The starting design was an antibody Fv modelled against a bacterial DeoR-type helix-turn-helix domain, with both its chains resting on an arginine-rich face of the target.

Target sequence: MNTTDRRMEIINILLVRRRTTARELAEEFGVTTRTIRNDIQALSPGYPIYTQQGGAGGIFIGEDYKPYINTLSSDELDTLCEIYRQAEGTHKKILLQILNKYGPDKLEV

Starting design: VH: EVQLVESGGDLVKPGGSLKLSCAASRFTFDQYAMSWVRQTPDKRLEWVATIDTDEGDIYYPDSVKGRFTISRDNAKNTLYLQMSSLRSEDTAMYYCAREYIDYIEYWGQGTSVTVSS VL: DVVMTQTPLSLPVSLGDQASISCRSSQSLVDIDGENSLHWYLQKPGQSPKVLMYKVSNRFSGVSDRFSGSGSGTDFTLKISRVEAEDLGVYFCSQMVGNDITFGAGTKLELK

Backbone model:
Amino acid sequence: MNTTDRRMEIINILLVRRRTTARELAEEFGVTTRTIRNDIQALSPGYPIYTQQGGAGGIFIGEDYKPYINTLSSDELDTLCEIYRQAEGTHKKILLQILNKYGPDKLEV
Amino acid sequence: EVQLVESGGDLVKPGGSLKLSCAASRFTFDQYAMSWVRQTPDKRLEWVATIDTDEGDIYYPDSVKGRFTISRDNAKNTLYLQMSSLRSEDTAMYYCAREYIDYIEYWGQGTSVTVSS
Amino acid sequence: DVVMTQTPLSLPVSLGDQASISCRSSQSLVDIDGENSLHWYLQKPGQSPKVLMYKVSNRFSGVSDRFSGSGSGTDFTLKISRVEAEDLGVYFCSQMVGNDITFGAGTKLELK
């Protein structure tokens, strides 16, 4: 995965998880923490990313930053919700992530 | 069972050049950051280069920056270190290494470089 | 750059002794995640270094529970509860809180 694609995926991870760590990202992407730290530094001018120290430390994205919310069509939303209600295991988890990222702010399923 | 085998170490005069190779096997080479670490005659360890999985993510200490170039050929599972403008201080055993997150997980057997008149 | 200072440089022991090795850094090793980027390697005679401990207190696979690590910030300690012959060699601490890896000078654990 090249640097541009990795950096965009970091944003996607933050939009879903709202918080992560440099060690989690390094493990997931198979890179060192210095590469992740450089990525965060490069992304910070364009995205509301911040870090905190301590036991609840890590890398965060601004609580109000939700650029893809409400971008599903009615048919897409209805279809995904129906599939989600029938899904199990990993498929159900991933479908919920998709619905949270692109669906309404307070989705009831 | 990670295997790292260095080669290309030699006796070289000051100002000379040398290219080291490391053959990697028994792991998926392109999924790991790779580095070179040297052990000088006084037994001190000194990191000299890292190339991450994206070949654009390359790191050097100031002591070798501009003189050494790390590279990798993922199709051949091979790591390289091109050294130029060699100095007596570059005399060392050079280890190929596989990094994990923020530490060196595995080390090769080393190849010896001597820079002497 | 982050300077790593190990004490002692030589540690003569008898088998069965407890051993303690100190590592101090010129800067805090607390990283962006709030964890300490401090690691230990053992180089046995005639061998390459091998990772022993990572992130202060985590033993690498196959490392005896006789090894323990502690510390935070700038002061760290590696302890061996009962030294065995297989433990002899040179111990190095290292850090990568930034882009560079730096090592201590090493502590030689050797028989009296």

Binder residues carry H: for the heavy chain or L: for the light, and target residues have no prefix. Numbering is sequential along each chain.

In CDR-H2, H:Asp52 hydrogen-bonded to Thr32 and Thr35, while H:Asp57 formed a salt bridge with Arg6. In CDR-H3, H:Glu99 paired with Arg34 and H:Asp102 with Arg23. CDR-L1 lay around Thr21, Ala22 and Arg23, and CDR-L3 met Arg34 and Arg37. All structures and binding changes here came from a prediction model, and none was measured.

In the first step, the binder bearing H:I101Q/L:D31T was predicted to perform like the starting design. In CDR-H3, glutamine kept the isoleucine's packing on Arg23 but lost Ala26, Glu27 and a backbone bond to Thr33. In CDR-L1, threonine gave up a salt bridge to Arg23. New hydrogen bonds elsewhere, including H:Asp102 to Thr33, may have compensated. The starting sequence remained the working design.

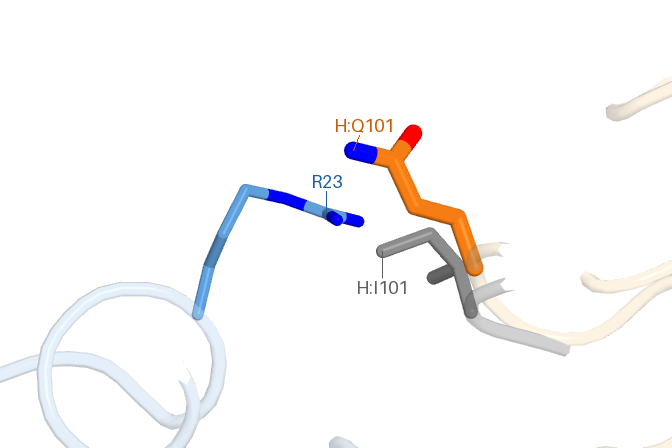
H:I101Q beside Arg23, with the old binder laid onto the new pose; close-ups show old side chains in gray, new ones in orange and target residues in blue. Dashes in these pictures mark polar contacts in a single prediction; only those that persist from model to model count as bonds in the text.

With H:D52E/H:E99Q/L:D31Y/L:D33M, the binder was expected to bind far less tightly, and it had no reliable pose. The mutations lengthened the aspartate at Thr32 and Thr35 and removed acids beside Arg34 and Arg23. Shedding so much negative charge against a basic surface was a plausible cause, and the set was dropped.

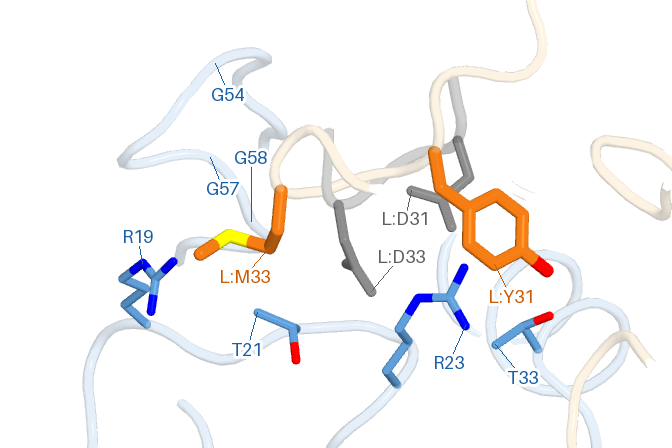
L:D33M and L:D31Y near Thr21, Arg23 and Gly54, with the variant laid onto the earlier pose.

Next came H:D52Q/H:E99L/H:Y100K/L:I32T, and predicted binding worsened sharply. The model could not place this variant with confidence. Leucine could not replace H:Glu99's salt bridge to Arg34, and glutamine was longer than H:Asp52 and uncharged. H:Tyr100's bond to Glu27 and L:Ile32's packing on Thr51 and Ile59 were also at stake, so no single culprit stood out.

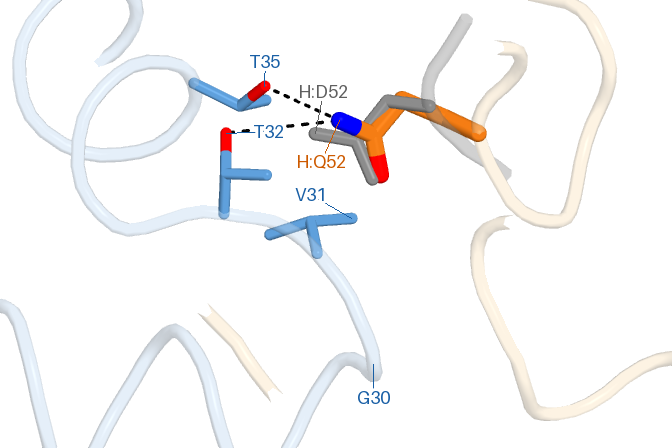
H:D52Q beside Val31, Thr32 and Thr35.

H:Y59H/L:E35R was likely a setback, and its pose was uncertain. H:Tyr59 in CDR-H2 had packed on Arg34 and hydrogen-bonded to Thr35 and Asn38, a reach the shorter histidine might not match. The charge reversal in CDR-L1 put a positive side chain near Arg23. Neither was kept.

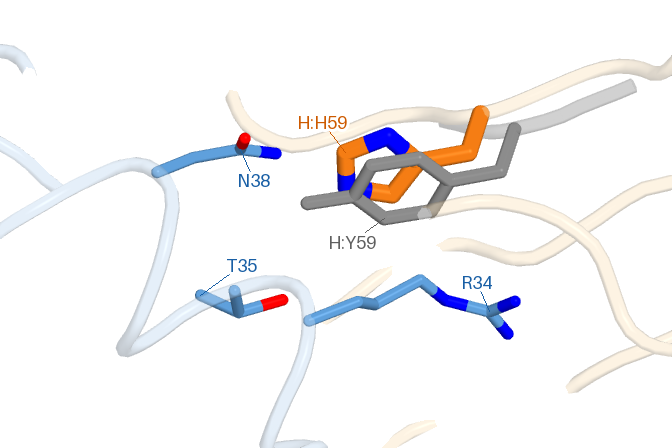
H:Y59H beside Arg34, Thr35 and Asn38.

The binder bearing H:D52F/L:V97Y fell far below the working design in the prediction, without settling into a dependable pose. L:Val97 had bonded to Arg37 through its backbone, which tyrosine could in principle also do. Suspicion therefore fell on phenylalanine, a bulky ring unable to make H:Asp52's hydrogen bonds to the target's threonines.

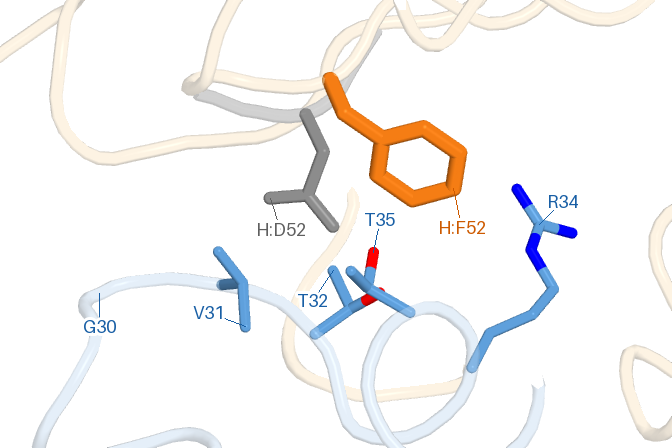
H:D52F beside Thr32, Arg34 and Thr35.

With H:I101Q/L:I32D/L:N99D/L:I101L, the binder was expected to bind more tightly. This time H:Gln101 hydrogen-bonded to Glu27 while holding the backbone link to Thr33. L:Asp32 traded the isoleucine's packing on Thr51 and Ile59 for bonds to the backbones of Ala22 and Gly58, and neighbouring L:Asp33 gained a salt bridge to Arg23. In CDR-L3, L:Asp99 kept only its backbone bond to Arg34, and L:Leu101 hardly reached the target.

Polar side chains seemed to suit the exposed backbone here, although glutamine had brought no net gain in the first step's combination. All four mutations entered the working design.

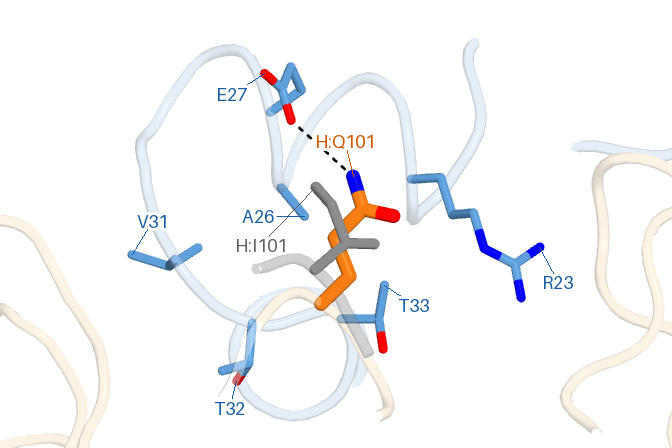
H:I101Q among Arg23, Ala26, Glu27 and Thr33.

The following step tried H:Q101F/L:D32I/L:D99N/L:L101I, and computed binding dropped steeply. The light chain was back to its original sequence, so the telling difference from the start was phenylalanine at H:101. It packed on Arg23, Ala26, Glu27 and Thr33 but made no hydrogen bonds, and H:Asp102 lost its salt bridge to Arg23. The working design stayed as it was.

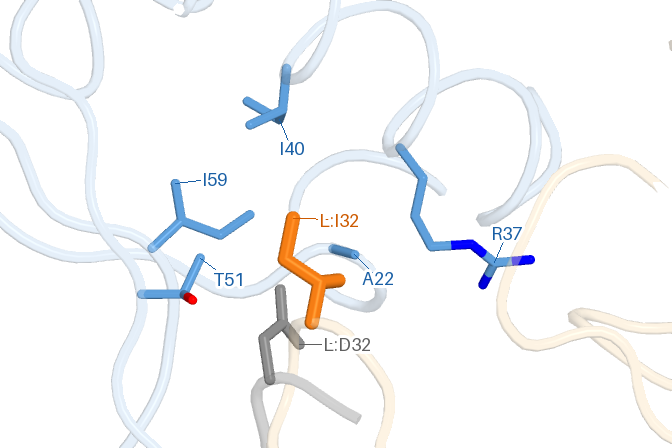
L:D32I near Arg37, Ile40, Thr51 and Ile59, with the old binder laid onto the new pose.

H:Y100H/L:V97Y was likely a wash. Histidine lost H:Tyr100's bond to Glu27, while L:Tyr97 bonded to Gln53 and, through its backbone, to Arg37. Those changes may have cancelled, and the pair was not adopted. Tolerance of L:V97Y here strengthened the case against H:D52F earlier.

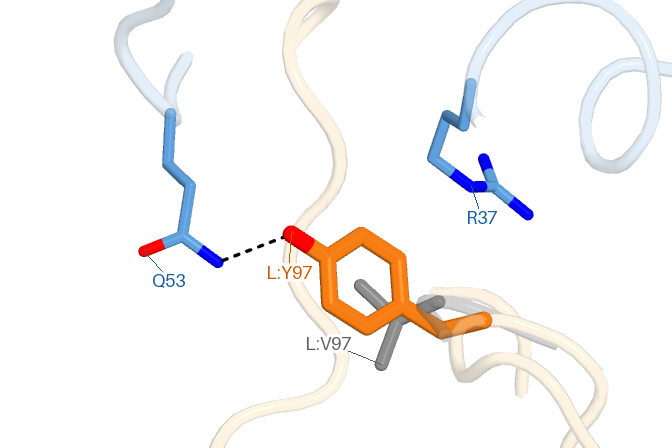
L:V97Y beside Arg37 and Gln53.

The binder bearing H:D54E/H:Y59F was predicted to underperform the working design. H:Asp54 in CDR-H2 had touched Asn2 and hydrogen-bonded to Thr3, but the longer glutamate found no lasting partner. Phenylalanine preserved H:Tyr59's packing yet lacked the hydroxyl that bonded to Thr35. Either loss could have mattered, and both mutations were discarded.

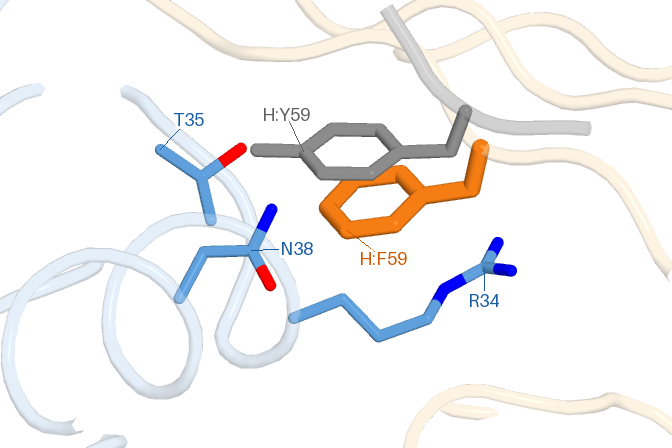
H:Y59F against Arg34, Thr35 and Asn38.

With H:D54S/L:M96G, the binder was expected to bind far more tightly. Serine exchanged the aspartate's contacts with Asn2 and Thr3 for hydrogen bonds to Arg6 and the backbone of Met1. In CDR-L3, glycine gave up methionine's packing on Arg34 but kept the backbone bond to Arg37. H:Gln101 also gained a bond to Arg23. Smaller residues may have let the loops seat more comfortably, though their contributions could not be separated. This became the working design.

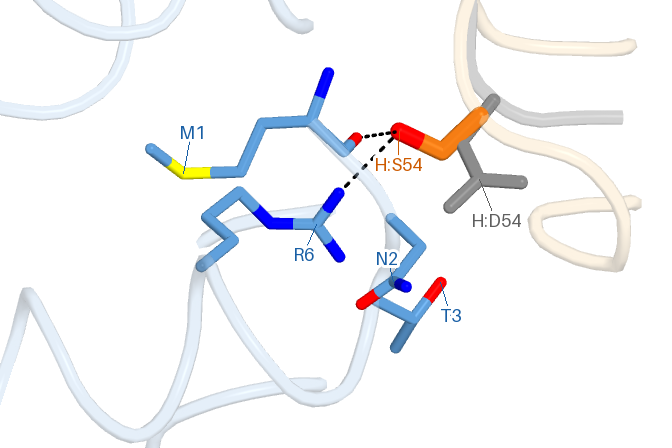
H:D54S near Met1, Asn2, Thr3 and Arg6.

Then came L:D31T/L:D99Y, and predicted binding improved. Threonine surrendered salt bridges to Arg23 and Arg37 while retaining a backbone bond to Gly54. Tyrosine held the same backbone bond to Arg34 as the aspartate before it. Beyond new packing of H:Tyr100 on Glu27, the contacts did little to explain the gain. Both mutations were carried forward, suggesting that not every acid near an arginine was needed.

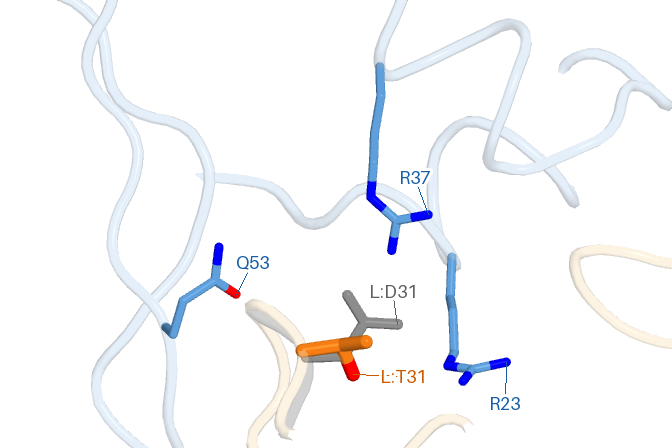
L:D31T near Arg23, Arg37 and Gln53.

H:A33P/L:D33R was likely a major setback, and was not retained. Proline in CDR-H1 added packing on Val31 and Thr32. Arginine swapped L:Asp33's salt bridge to Arg23 for one to Glu24, but also sat close to the like charge of Arg19. Next door, L:Asp32 lost its bonds to Gln53 and Gly58, hinting that the reversal had unsettled CDR-L1.

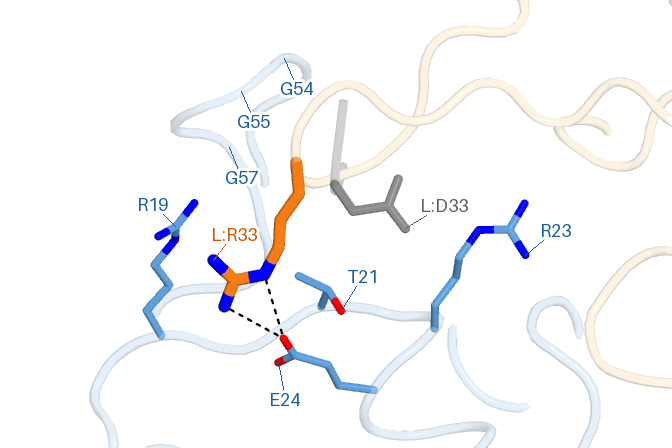
L:D33R among Arg19, Thr21, Arg23 and Glu24.

The binder bearing H:T53V/H:Y59W/L:D33N/L:K55E was computed to trail the working design. H:Val53 stayed peripheral, like the threonine it replaced. Tryptophan packed where H:Tyr59 had but missed the bond to Thr35, and asparagine lost L:Asp33's salt bridge to Arg23. In CDR-L2, glutamate turned a like-charge encounter with Arg23 into a salt bridge, apparently too little to rescue the set.

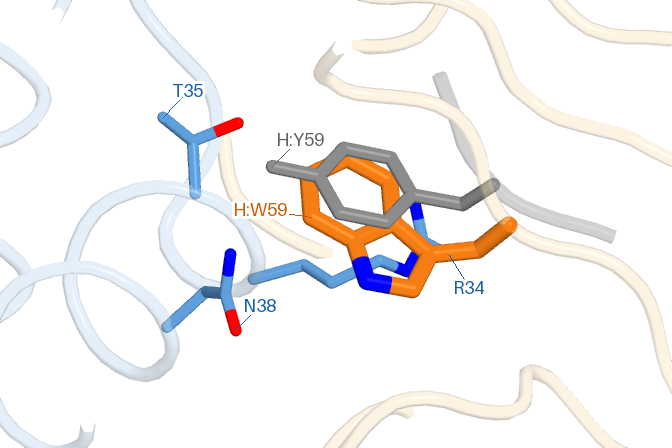
H:Y59W against Arg34, Thr35 and Asn38.

With H:D57K/L:D32Q/L:N36G/L:L101W, the binder was expected to bind much more weakly, and no trustworthy pose emerged. Lysine put a positive charge where H:Asp57 had paired with Arg6, and glutamine may have been too long for L:Asp32's niche by Ala22 and Gly58. The other two positions had only grazed the target. None was kept.

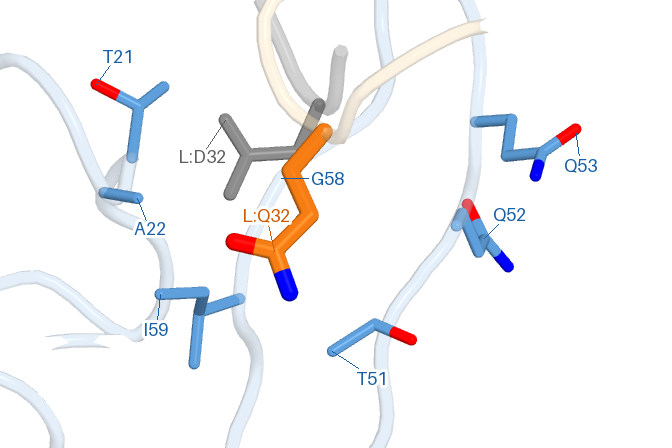
L:D32Q near Thr21, Ala22, Gln53 and Gly58.

Under H:Q101I/L:T31D/L:D32I/L:L101I, which restored starting residues, predicted binding worsened greatly. H:Ile101 kept the links to Thr33 but lost glutamine's hydrogen bonds to Arg23 and Glu27. L:Ile32 returned to Thr51 and Ile59, abandoning the bonds to Ala22, Gln53 and Gly58. L:Asp31 regained a salt bridge to Arg23, which evidently did not compensate. The working design kept its polar H:Gln101 and L:Asp32.

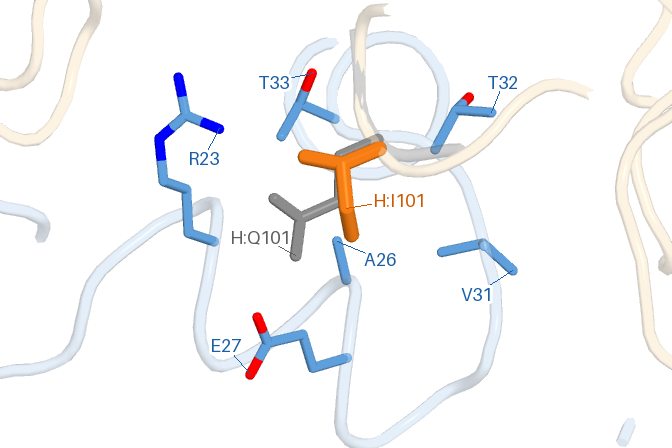
H:Q101I among Arg23, Ala26, Glu27 and Thr33.

L:D33Q/L:G96K was likely a large step backward, with no confidently placed complex. Glutamine removed the charge that paired L:Asp33 with Arg23. Lysine introduced length and positive charge where glycine had sat near Thr33 and Arg37. Either could have disturbed the fit, and neither went forward.

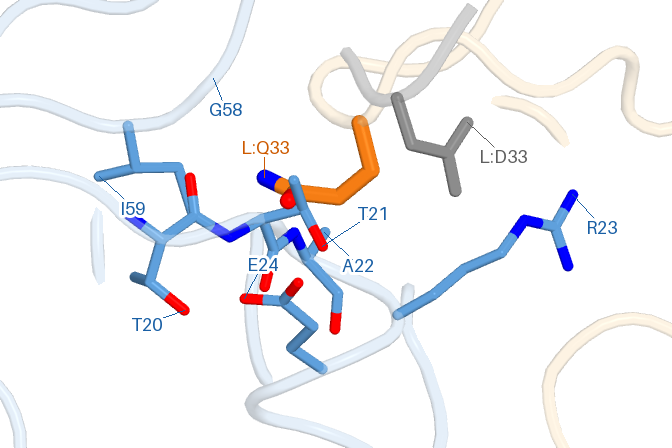
L:D33Q near Thr21, Ala22 and Arg23, with the variant laid onto the earlier pose.

The binder bearing H:D52G/H:D57I/L:T31E/L:G34F was predicted to fare far worse than the working design, and its pose was unresolved. The heavy chain lost the side chains that had bonded to Thr32, Thr35, Thr3 and Arg6. Both light-chain mutations added bulk where the backbone of CDR-L1 had met Gly54. The set was left behind.

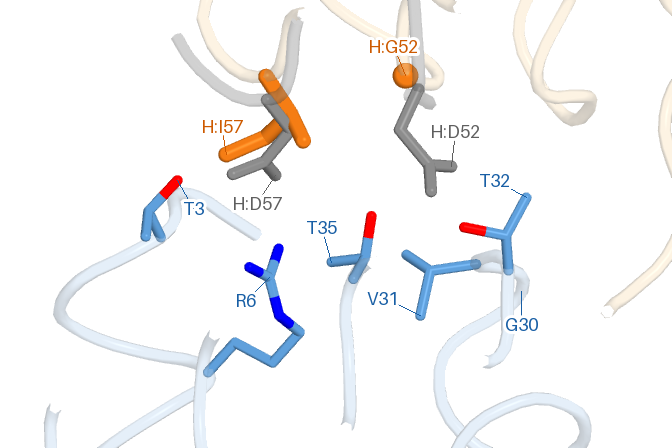
H:D57I and H:D52G near Thr3, Arg6, Thr32 and Thr35, with the variant laid onto the earlier pose.

The best design overall was the one reached with L:D31T/L:D99Y. Relative to the start it carried H:D54S/H:I101Q/L:D31T/L:I32D/L:M96G/L:N99Y/L:I101L, and it was predicted to bind far better, with a confidently modelled interface.

Final design: VH: EVQLVESGGDLVKPGGSLKLSCAASRFTFDQYAMSWVRQTPDKRLEWVATIDTSEGDIYYPDSVKGRFTISRDNAKNTLYLQMSSLRSEDTAMYYCAREYQDYIEYWGQGTSVTVSS VL: DVVMTQTPLSLPVSLGDQASISCRSSQSLVTDDGENSLHWYLQKPGQSPKVLMYKVSNRFSGVSDRFSGSGSGTDFTLKISRVEAEDLGVYFCSQGVGYDLTFGAGTKLELK

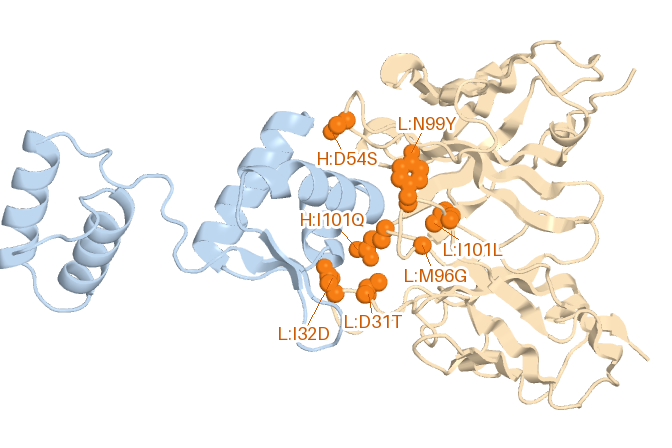
The whole final complex, with the target in pale blue, the binder in pale orange and side chains that differ from the start as orange spheres.

Against this target, the predictions favored precisely placed acids: H:Asp57 at Arg6, H:Glu99 at Arg34, L:Asp33 and H:Asp102 at Arg23, and the short H:Asp52 at Thr32 and Thr35. They also favored tyrosine at H:59, offering both a ring for packing and a hydroxyl for Thr35. Hydrogen-bonding glutamine at H:101 and aspartate at L:32 were preferred together over hydrophobic residues. Small residues did well as a pair at H:54 and L:96, while L:31 and L:99 needed no charge.

Because mutations came in groups, these preferences remained inferences. The predictions argued against replacing H:Asp52, H:Tyr59 or L:Asp33, against adding positive charge near the target's arginines, and against trading well-placed hydrogen bonds for hydrophobic bulk.